Tuning a minibinder against an archaeal Sm-like protein

The chemical problem at this site is to cover a mixed surface. Strand backbone offers hydrogen bonds, while leucines, valines and phenylalanines lie among arginines, an aspartate and other polar groups, which are costly to take out of water without a partner. The target was the putative snRNP Sm-like protein from Methanothermobacter thermautotrophicus, and the binder was a 72-residue minibinder. All structures and binding outcomes here were predicted by computation, and none was measured.

Target sequence: MIDVSSQRVNVQRPLDALGNSLNSPVIIKLKGDREFRGVLKSFDLHMNLVLNDAEELEDGEVTRRLGTVLIRGDNIVYISP

Starting binder: SLGDDVFVANPEESARDAREAIALLDSMIRTYERLLAERPSDMTRGAIAVAKDLRGEFQRLHAAAIASGNLQ

Structure prediction before any mutation:
């Protein structure tokens, strides 16, 4: 799990962990209890993400299949490999 | 509706928001191009290619919206 608000690591450590997840499935939790799953294809220093094969989830169940998405990093609560 | 923090490149979901998506992808590409110049990496090249491809999709949506009169 990558916690972007954590004080345990400097800014480089969350990016290192995220880089290790490139081309791998991740779970993304946004503010407002919104959850997405997909394959991480790209990210930046602001935690903006590109996912392939993305799916939106509600209560652990897939509700929408979105394909390729861009997610703004501002509202990300956590990223779990 | 996906809100203002998730963008999908299709006419039904994101045509109005395509300019914002393009700006975010430009920022991502600039960051990766700086990293690539400092440390060459096939993984970084792949991430840049993905971002550029998606930017192209949003650019086409934006152009189509302008041509149809939905944007100025």
């Amino acid at each position: 799990m990558i916690d972007v608000s954590s004080q345990r690591v400097n800014v480089q450590r969350p990016l290192d962990a995220l880089g290790n997840s490139l081309n791998s499935p991740v779970i993304i939790k946004l503010k407002g209890d919104r959850e997405f799953r997909g394959v991480l294809k790209s990210f930046d220093l602001h935690m903006n993400l590109v996912l392939n094969d993305a799916e939106e989830l509600e209560d652990g169940e897939v509700t929408r299949r979105l394909g390729t998405v861009l997610i703004r990093g501002d509202n990300i609560v956590y990223i779990s490999p | 509706s996906l809100g203002d923090d998730v963008f999908v490149a299709n006419p039904e979901e994101s045509a109005r928001d395509a300019r914002e998506a393009i700006a975010l992808l430009d920022s991502m590409i600039r960051t990766y191009e700086r990293l690539l110049a400092e440390r060459p990496s096939d993984m970084t090249r792949g991430a840049i290619a993905v971002a550029k491809d998606l930017r192209g999709e949003f650019q086409r949506l934006h152009a189509a919206a302008i041509a149809s009169g939905n944007l100025q």

In the starting model, a short binder strand paired with the target backbone at L70, and two helices lay across the region around target S42, F43 and V50. Each variant was made from the template, meaning the best design up to that point, and compared with it.

The first variant combined D4W and M43I. Binder D4, in the loop before the strand, made a backbone hydrogen bond to target R72, and M43 in the second helix touched target L22. Predicted binding was greatly reduced. The tryptophan lay against target R72 and N75 without that bond, the isoleucine still reached target L22, and binder M28 lost target S42. The missing hydrogen bond may have mattered, but neither change was tested alone.

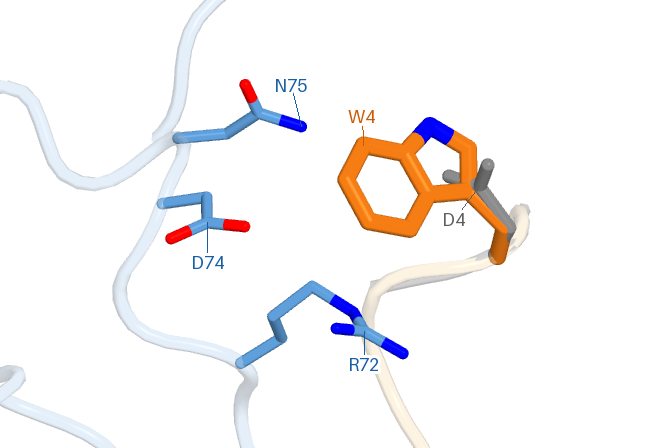
D4W beside target R72, D74 and N75, with the old side chain in gray, the new one in orange and target residues in blue. Here and below, any dashes link polar atoms that lie close in one sampled model; the text goes by what most predictions agree on, which may be fewer bonds.

Next came M28R, in the first helix, where the methionine contacted target S42, F43, D44, N48, L49 and V50. The calculation strongly disfavored it, and the binder could no longer be placed reliably. Methionine is flexible and uncharged, so a likely reason is that this enclosed spot could not compensate for burying a charge.

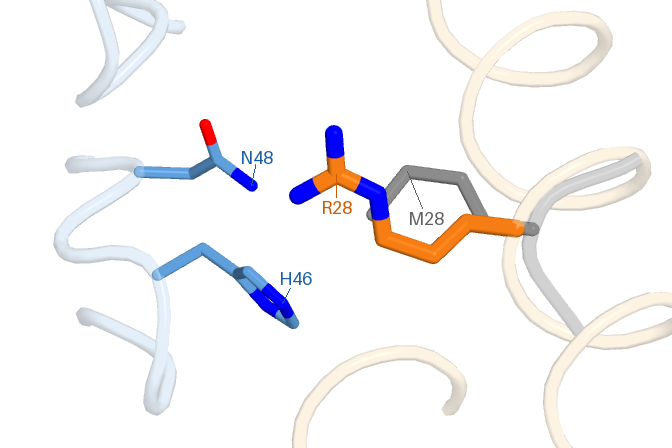
M28R near target H46 and N48, with the old binder laid onto the new pose.

Another variant paired M28Q with A21Y, at a first-helix alanine that only grazed target L70. It came out far behind in the prediction, with no dependable bound arrangement. Glutamine is close to methionine in size, but its amide needs hydrogen-bond partners. That polarity, the bulk of the tyrosine, or both could have been responsible.

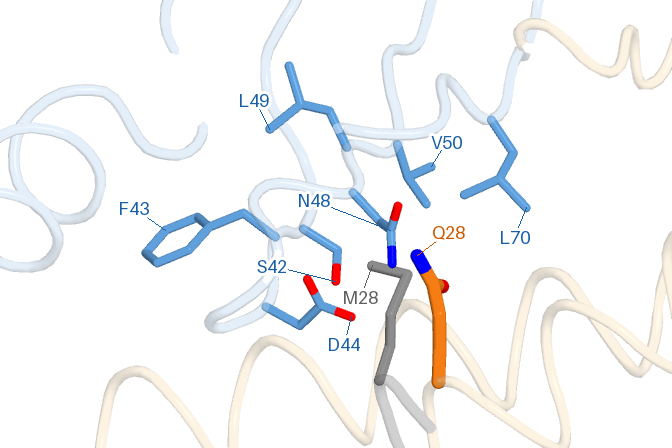
M28Q among target S42, F43, D44, N48, L49, V50 and L70.

N10D and A47L were then made together. Binder N10 sat in a loop without lasting target contact, while A47 in the second helix touched target S42 and made a backbone hydrogen bond to it. Predicted binding was slightly improved, and both changes entered the template. The leucine kept those interactions and also reached target L22 and F43. Nearby, binder L24 gained target N48, Y32 gained target D44 and binder V50 gained target S42, while M28 lost target S42, L49 and V50. Better coverage of a hydrophobic patch is the plausible explanation, though A47L was not isolated.

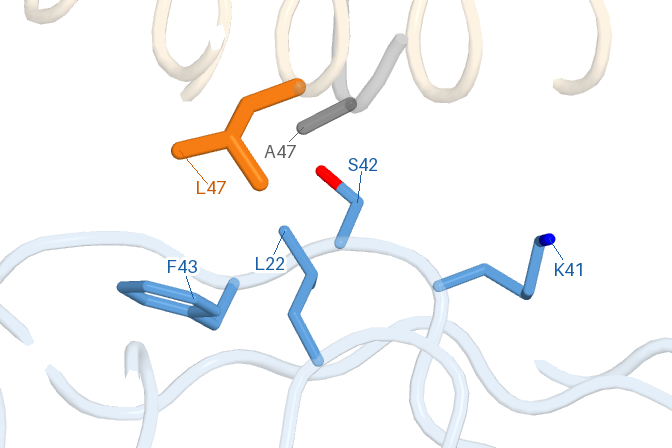
A47L with target L22, K41, S42 and F43.

On this template, M28K replaced a methionine that now touched target F43, D44 and N48. The change was predicted to be very harmful, and the model gave no trustworthy placement. Target D44 might look like a partner for lysine, but, as with arginine, stripping water from the charge probably cost more than any pairing returned.

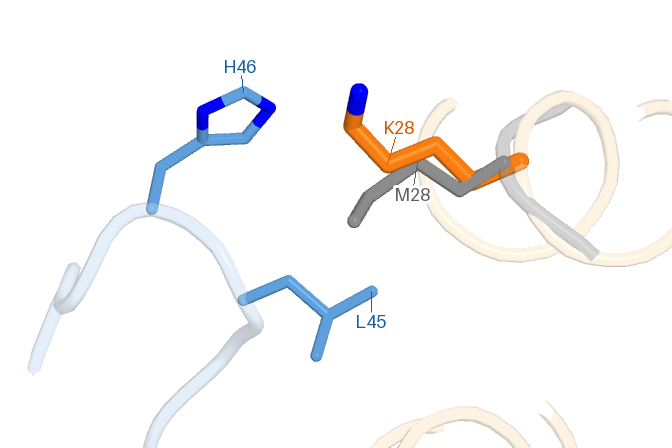
M28K near target L45 and H46, with the old binder superimposed on the new pose.

One helical turn along, Y32L replaced a tyrosine that hydrogen-bonded to the backbone of target F43 and rested against target F43 and D44. It was strongly favored by the calculation and was carried forward. The leucine touched only target D44, and binder L2 gained target F36. These contacts do not readily explain so large a gain. Perhaps the smaller, helix-friendly side chain let the helix settle more comfortably.

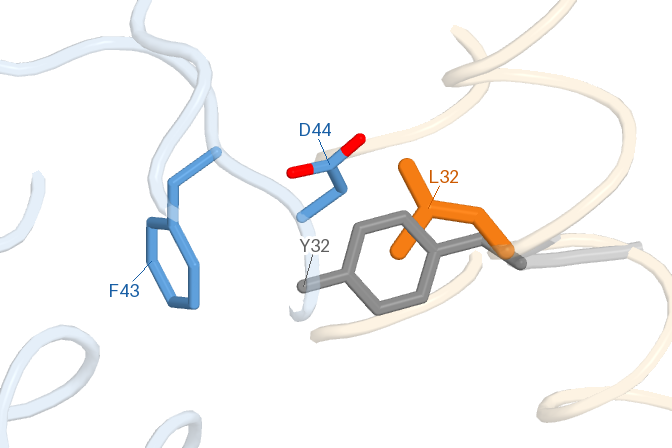
Y32L beside target F43 and D44, with the old binder laid onto the new pose.

L47D and A51E both altered the second helix. Binder L47 covered target L22, S42 and F43, and A51 just brushed target S42. Predicted binding was sharply reduced. The binder shifted, leaving the aspartate in faint contact with target L45 and the glutamate against the like-charged target D44. The strand gained contacts with target V69 and R72, but binder L24 lost target N48 and L70, and L2 lost target R64. Lost hydrophobic cover and charge repulsion may both have contributed.

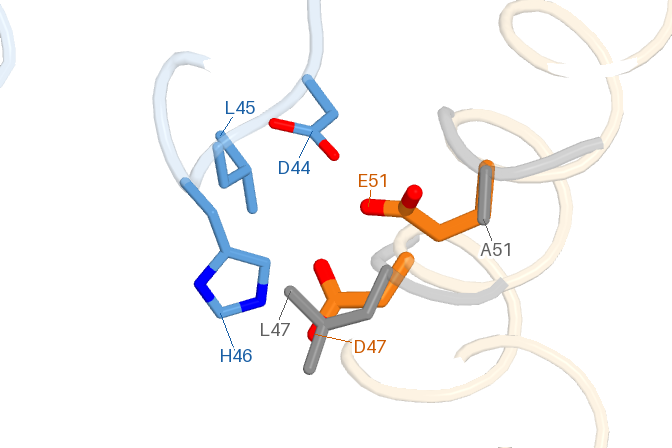
L47D and A51E near target D44, L45 and H46, with the old binder overlaid on the new pose.

F7W was tried with E12G. Binder F7, in the strand, paired backbone to backbone with target L70 and also lay against it, whereas loop residue E12 had no consistent partner. The variant came out slightly ahead in the prediction and became the template. Tryptophan preserved both interactions and added target R72, while the glycine stayed out of contact. A broad indole ring suits the flat end of an arginine, which may explain the gain, although an effect of the glycine cannot be excluded.

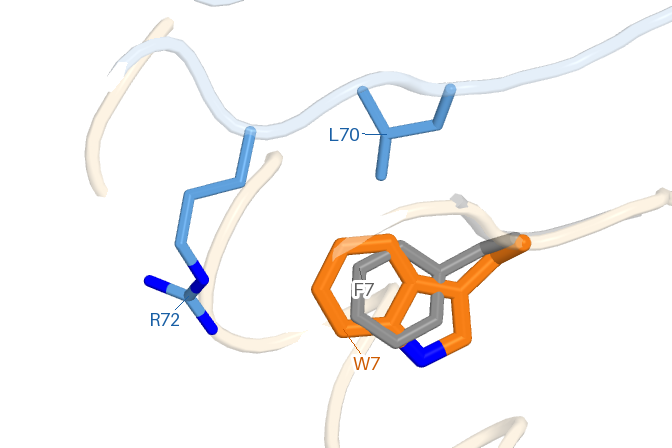
F7W with target L70 and R72.

L35T and L54D replaced a leucine in each helix, the first touching target L15 and the second target V50 and T68. Predicted binding was essentially unchanged, so the template stayed. The threonine only skimmed target L45, and the aspartate hardly reached the old partners of L54. Binder T31 gained target D44 and H46 and A9 gained target T68, while some other helix contacts lapsed. Both positions were probably peripheral enough for polar groups to remain in water.

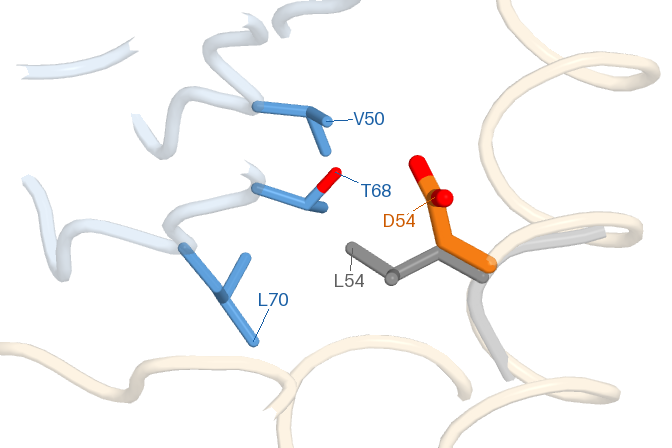
L54D beside target V50, T68 and L70.

A21I enlarged the first-helix alanine that lay just within reach of target L70. This was predicted to be harmful. The isoleucine did contact target L70, and the binder's N-terminus gained hydrogen bonds to target R34 and R64. However, binder L24 lost target R72, binder V50 lost target V50, and L54 lost target T68. The added bulk may have wedged the helices away, which would also fit the earlier variant containing A21Y.

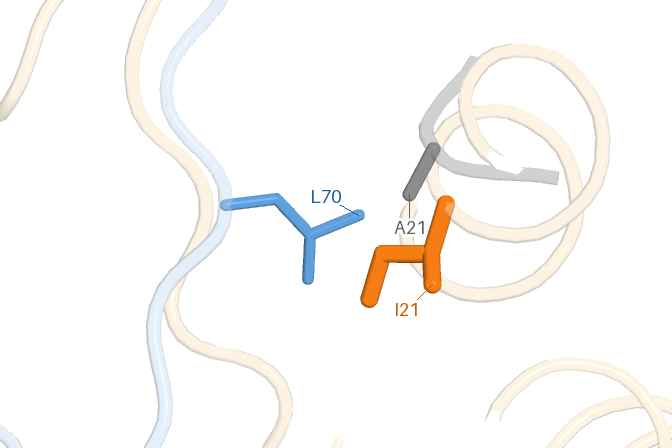
A21I next to target L70.

L2E and V6D changed the N-terminal segment, where binder L2 rested on target R64 and L66, and strand residue V6 on target F36 and I71. The calculation heavily disfavored the pair and found no convincing complex. Aspartate is a poor strand former and would have faced nonpolar side chains, making V6D the likelier cause, though the two changes were not separated.

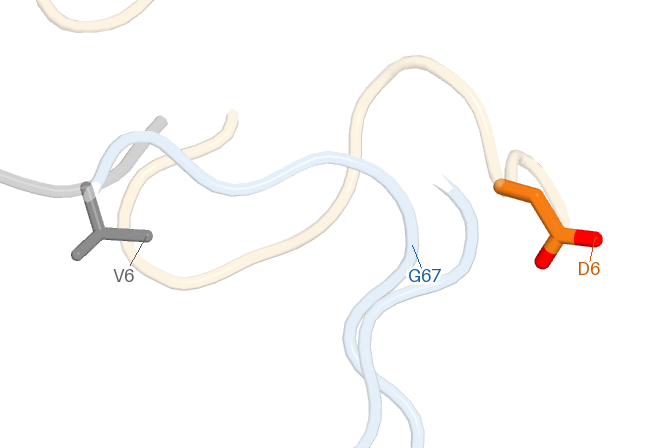
V6D near target G67, with the old binder laid onto the new pose.

R30E and L35A both lay in the first helix, where R30 had no regular target contact and L35 touched target L15. They were predicted to be harmless but brought no gain and were not kept. Neither new residue held a contact. Binder T31 picked up target D44 and R39 picked up target Q12, while binder V50 lost target V50. Again, the leucine at position 35 appeared dispensable.

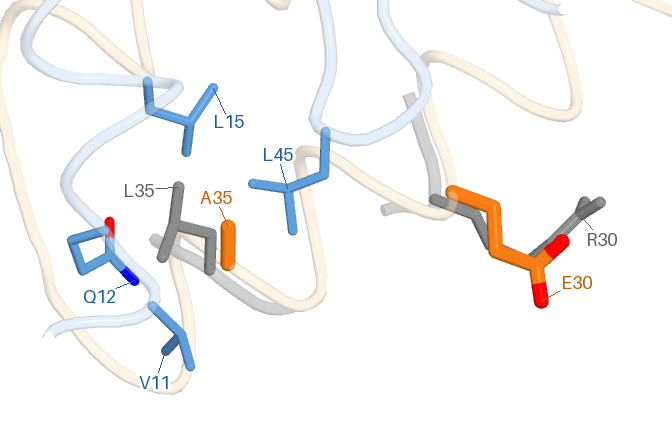
L35A and R30E with target V11, Q12, L15 and L45.

L2Y and L25M replaced the loop leucine against target R64 and L66 and a first-helix leucine against target L70. The variant came out level in the prediction, and the template was retained. Tyrosine kept both partners, added target E56 and hydrogen-bonded to target R64, while methionine still touched target L70. Contacts elsewhere were both gained and lost. New polar interactions on a loop may bring little because water already satisfies those groups.

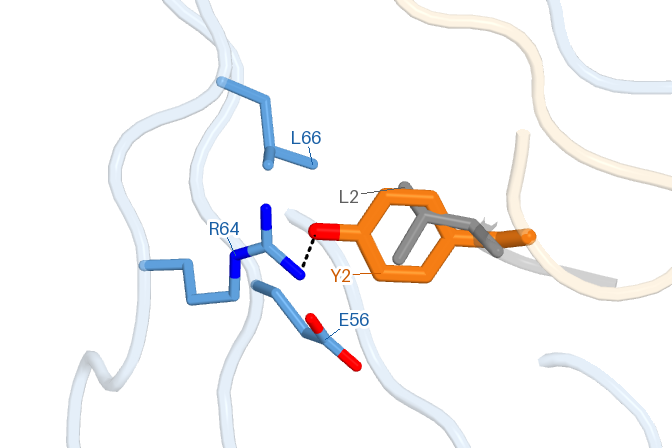
L2Y with target E56, R64 and L66.

L24W was combined with L47T. Binder L24, in the first helix, contacted target N48, L70 and R72, and L47 covered target L22, S42 and F43. Predicted binding was reduced. Tryptophan kept its neighbors and added a hydrogen bond to target N48, and binder D4 gained a salt bridge with target R72. Threonine held target L22 and S42 but lost target F43. Uncovering that ring would fit the other results at position 47, although the tryptophan could also have been too bulky.

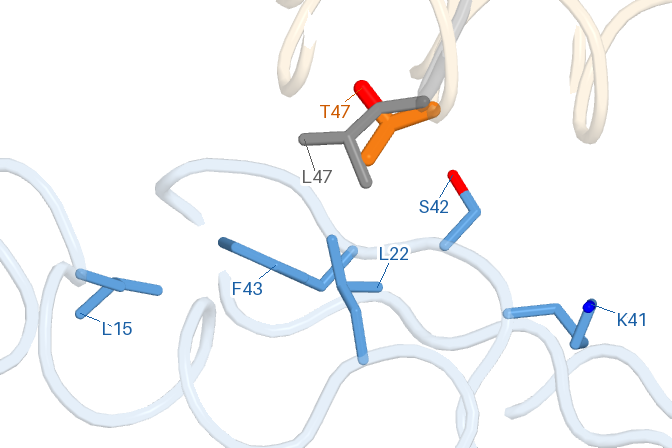
L47T among target L15, L22, K41, S42 and F43.

V8L and M43L exchanged one hydrophobic residue for another at each site. Strand residue V8 touched target L66, and binder M43 by now reached target L15, L22 and F43. The calculation favored neither variant nor template, so the changes were dropped. Binder L8 kept target L66, while L43 made only glancing contact with target G19 and L22. Gains elsewhere, including a hydrogen bond from binder R39 to target Q12, may have offset the looser fit.

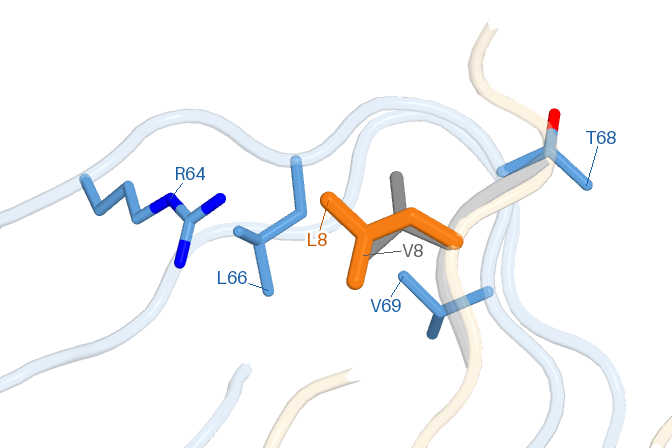
V8L beside target R64, L66, T68 and V69.

M28V was paired with V50H. Binder M28 touched target F43, D44 and N48, and binder V50, in the second helix, touched target K41, S42 and V50. The variant fell far behind in the prediction, with no reliable pose to inspect. A short, branched valine probably could not match methionine's reach, and the larger, more polar histidine may have added to the problem.

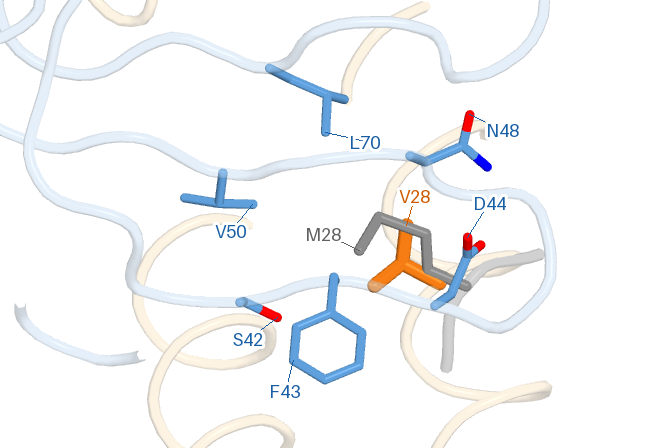
M28V among target S42, F43, D44, N48, V50 and L70.

The best design overall carried N10D, A47L, Y32L, F7W and E12G. Its interface was confidently modelled, and its predicted binding was much improved over the start.

Final binder: SLGDDVWVADPGESARDAREAIALLDSMIRTLERLLAERPSDMTRGLIAVAKDLRGEFQRLHAAAIASGNLQ

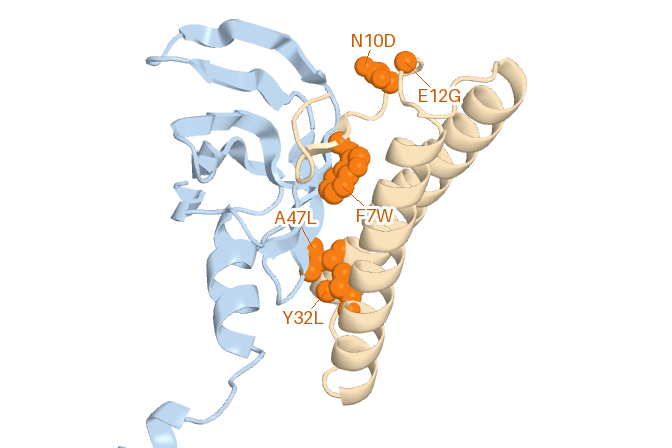
The final complex, with the target in pale blue, the binder in pale orange and the side chains that differ from the start as orange spheres.

For this target, the predictions favored a binder whose backbone paired through D5, W7 and A9 with target R72, L70 and T68, with D5 also forming a salt bridge to target R34. That segment did best with a nonpolar valine at position 6 against target F36 and I71, and a large aromatic at 7 against target L70 and R72. On the helices, the predictions favored methionine at 28, leucine over tyrosine at 32, leucine at 47 across target L22 and F43, and a small residue at 21. Binder L24 and V50 completed this face, although they were only ever changed alongside other positions.

Binder positions 8, 25, 30, 35 and 54 looked tolerant of the changes tried. The predictions argued most directly against a positive charge at 28 and extra bulk at 21. Paired changes also cautioned against other replacements for M28, tryptophan at 4, acids facing the hydrophobic patches, and an acid beside target D44. Added contacts or hydrogen bonds alone were an unreliable guide to predicted binding.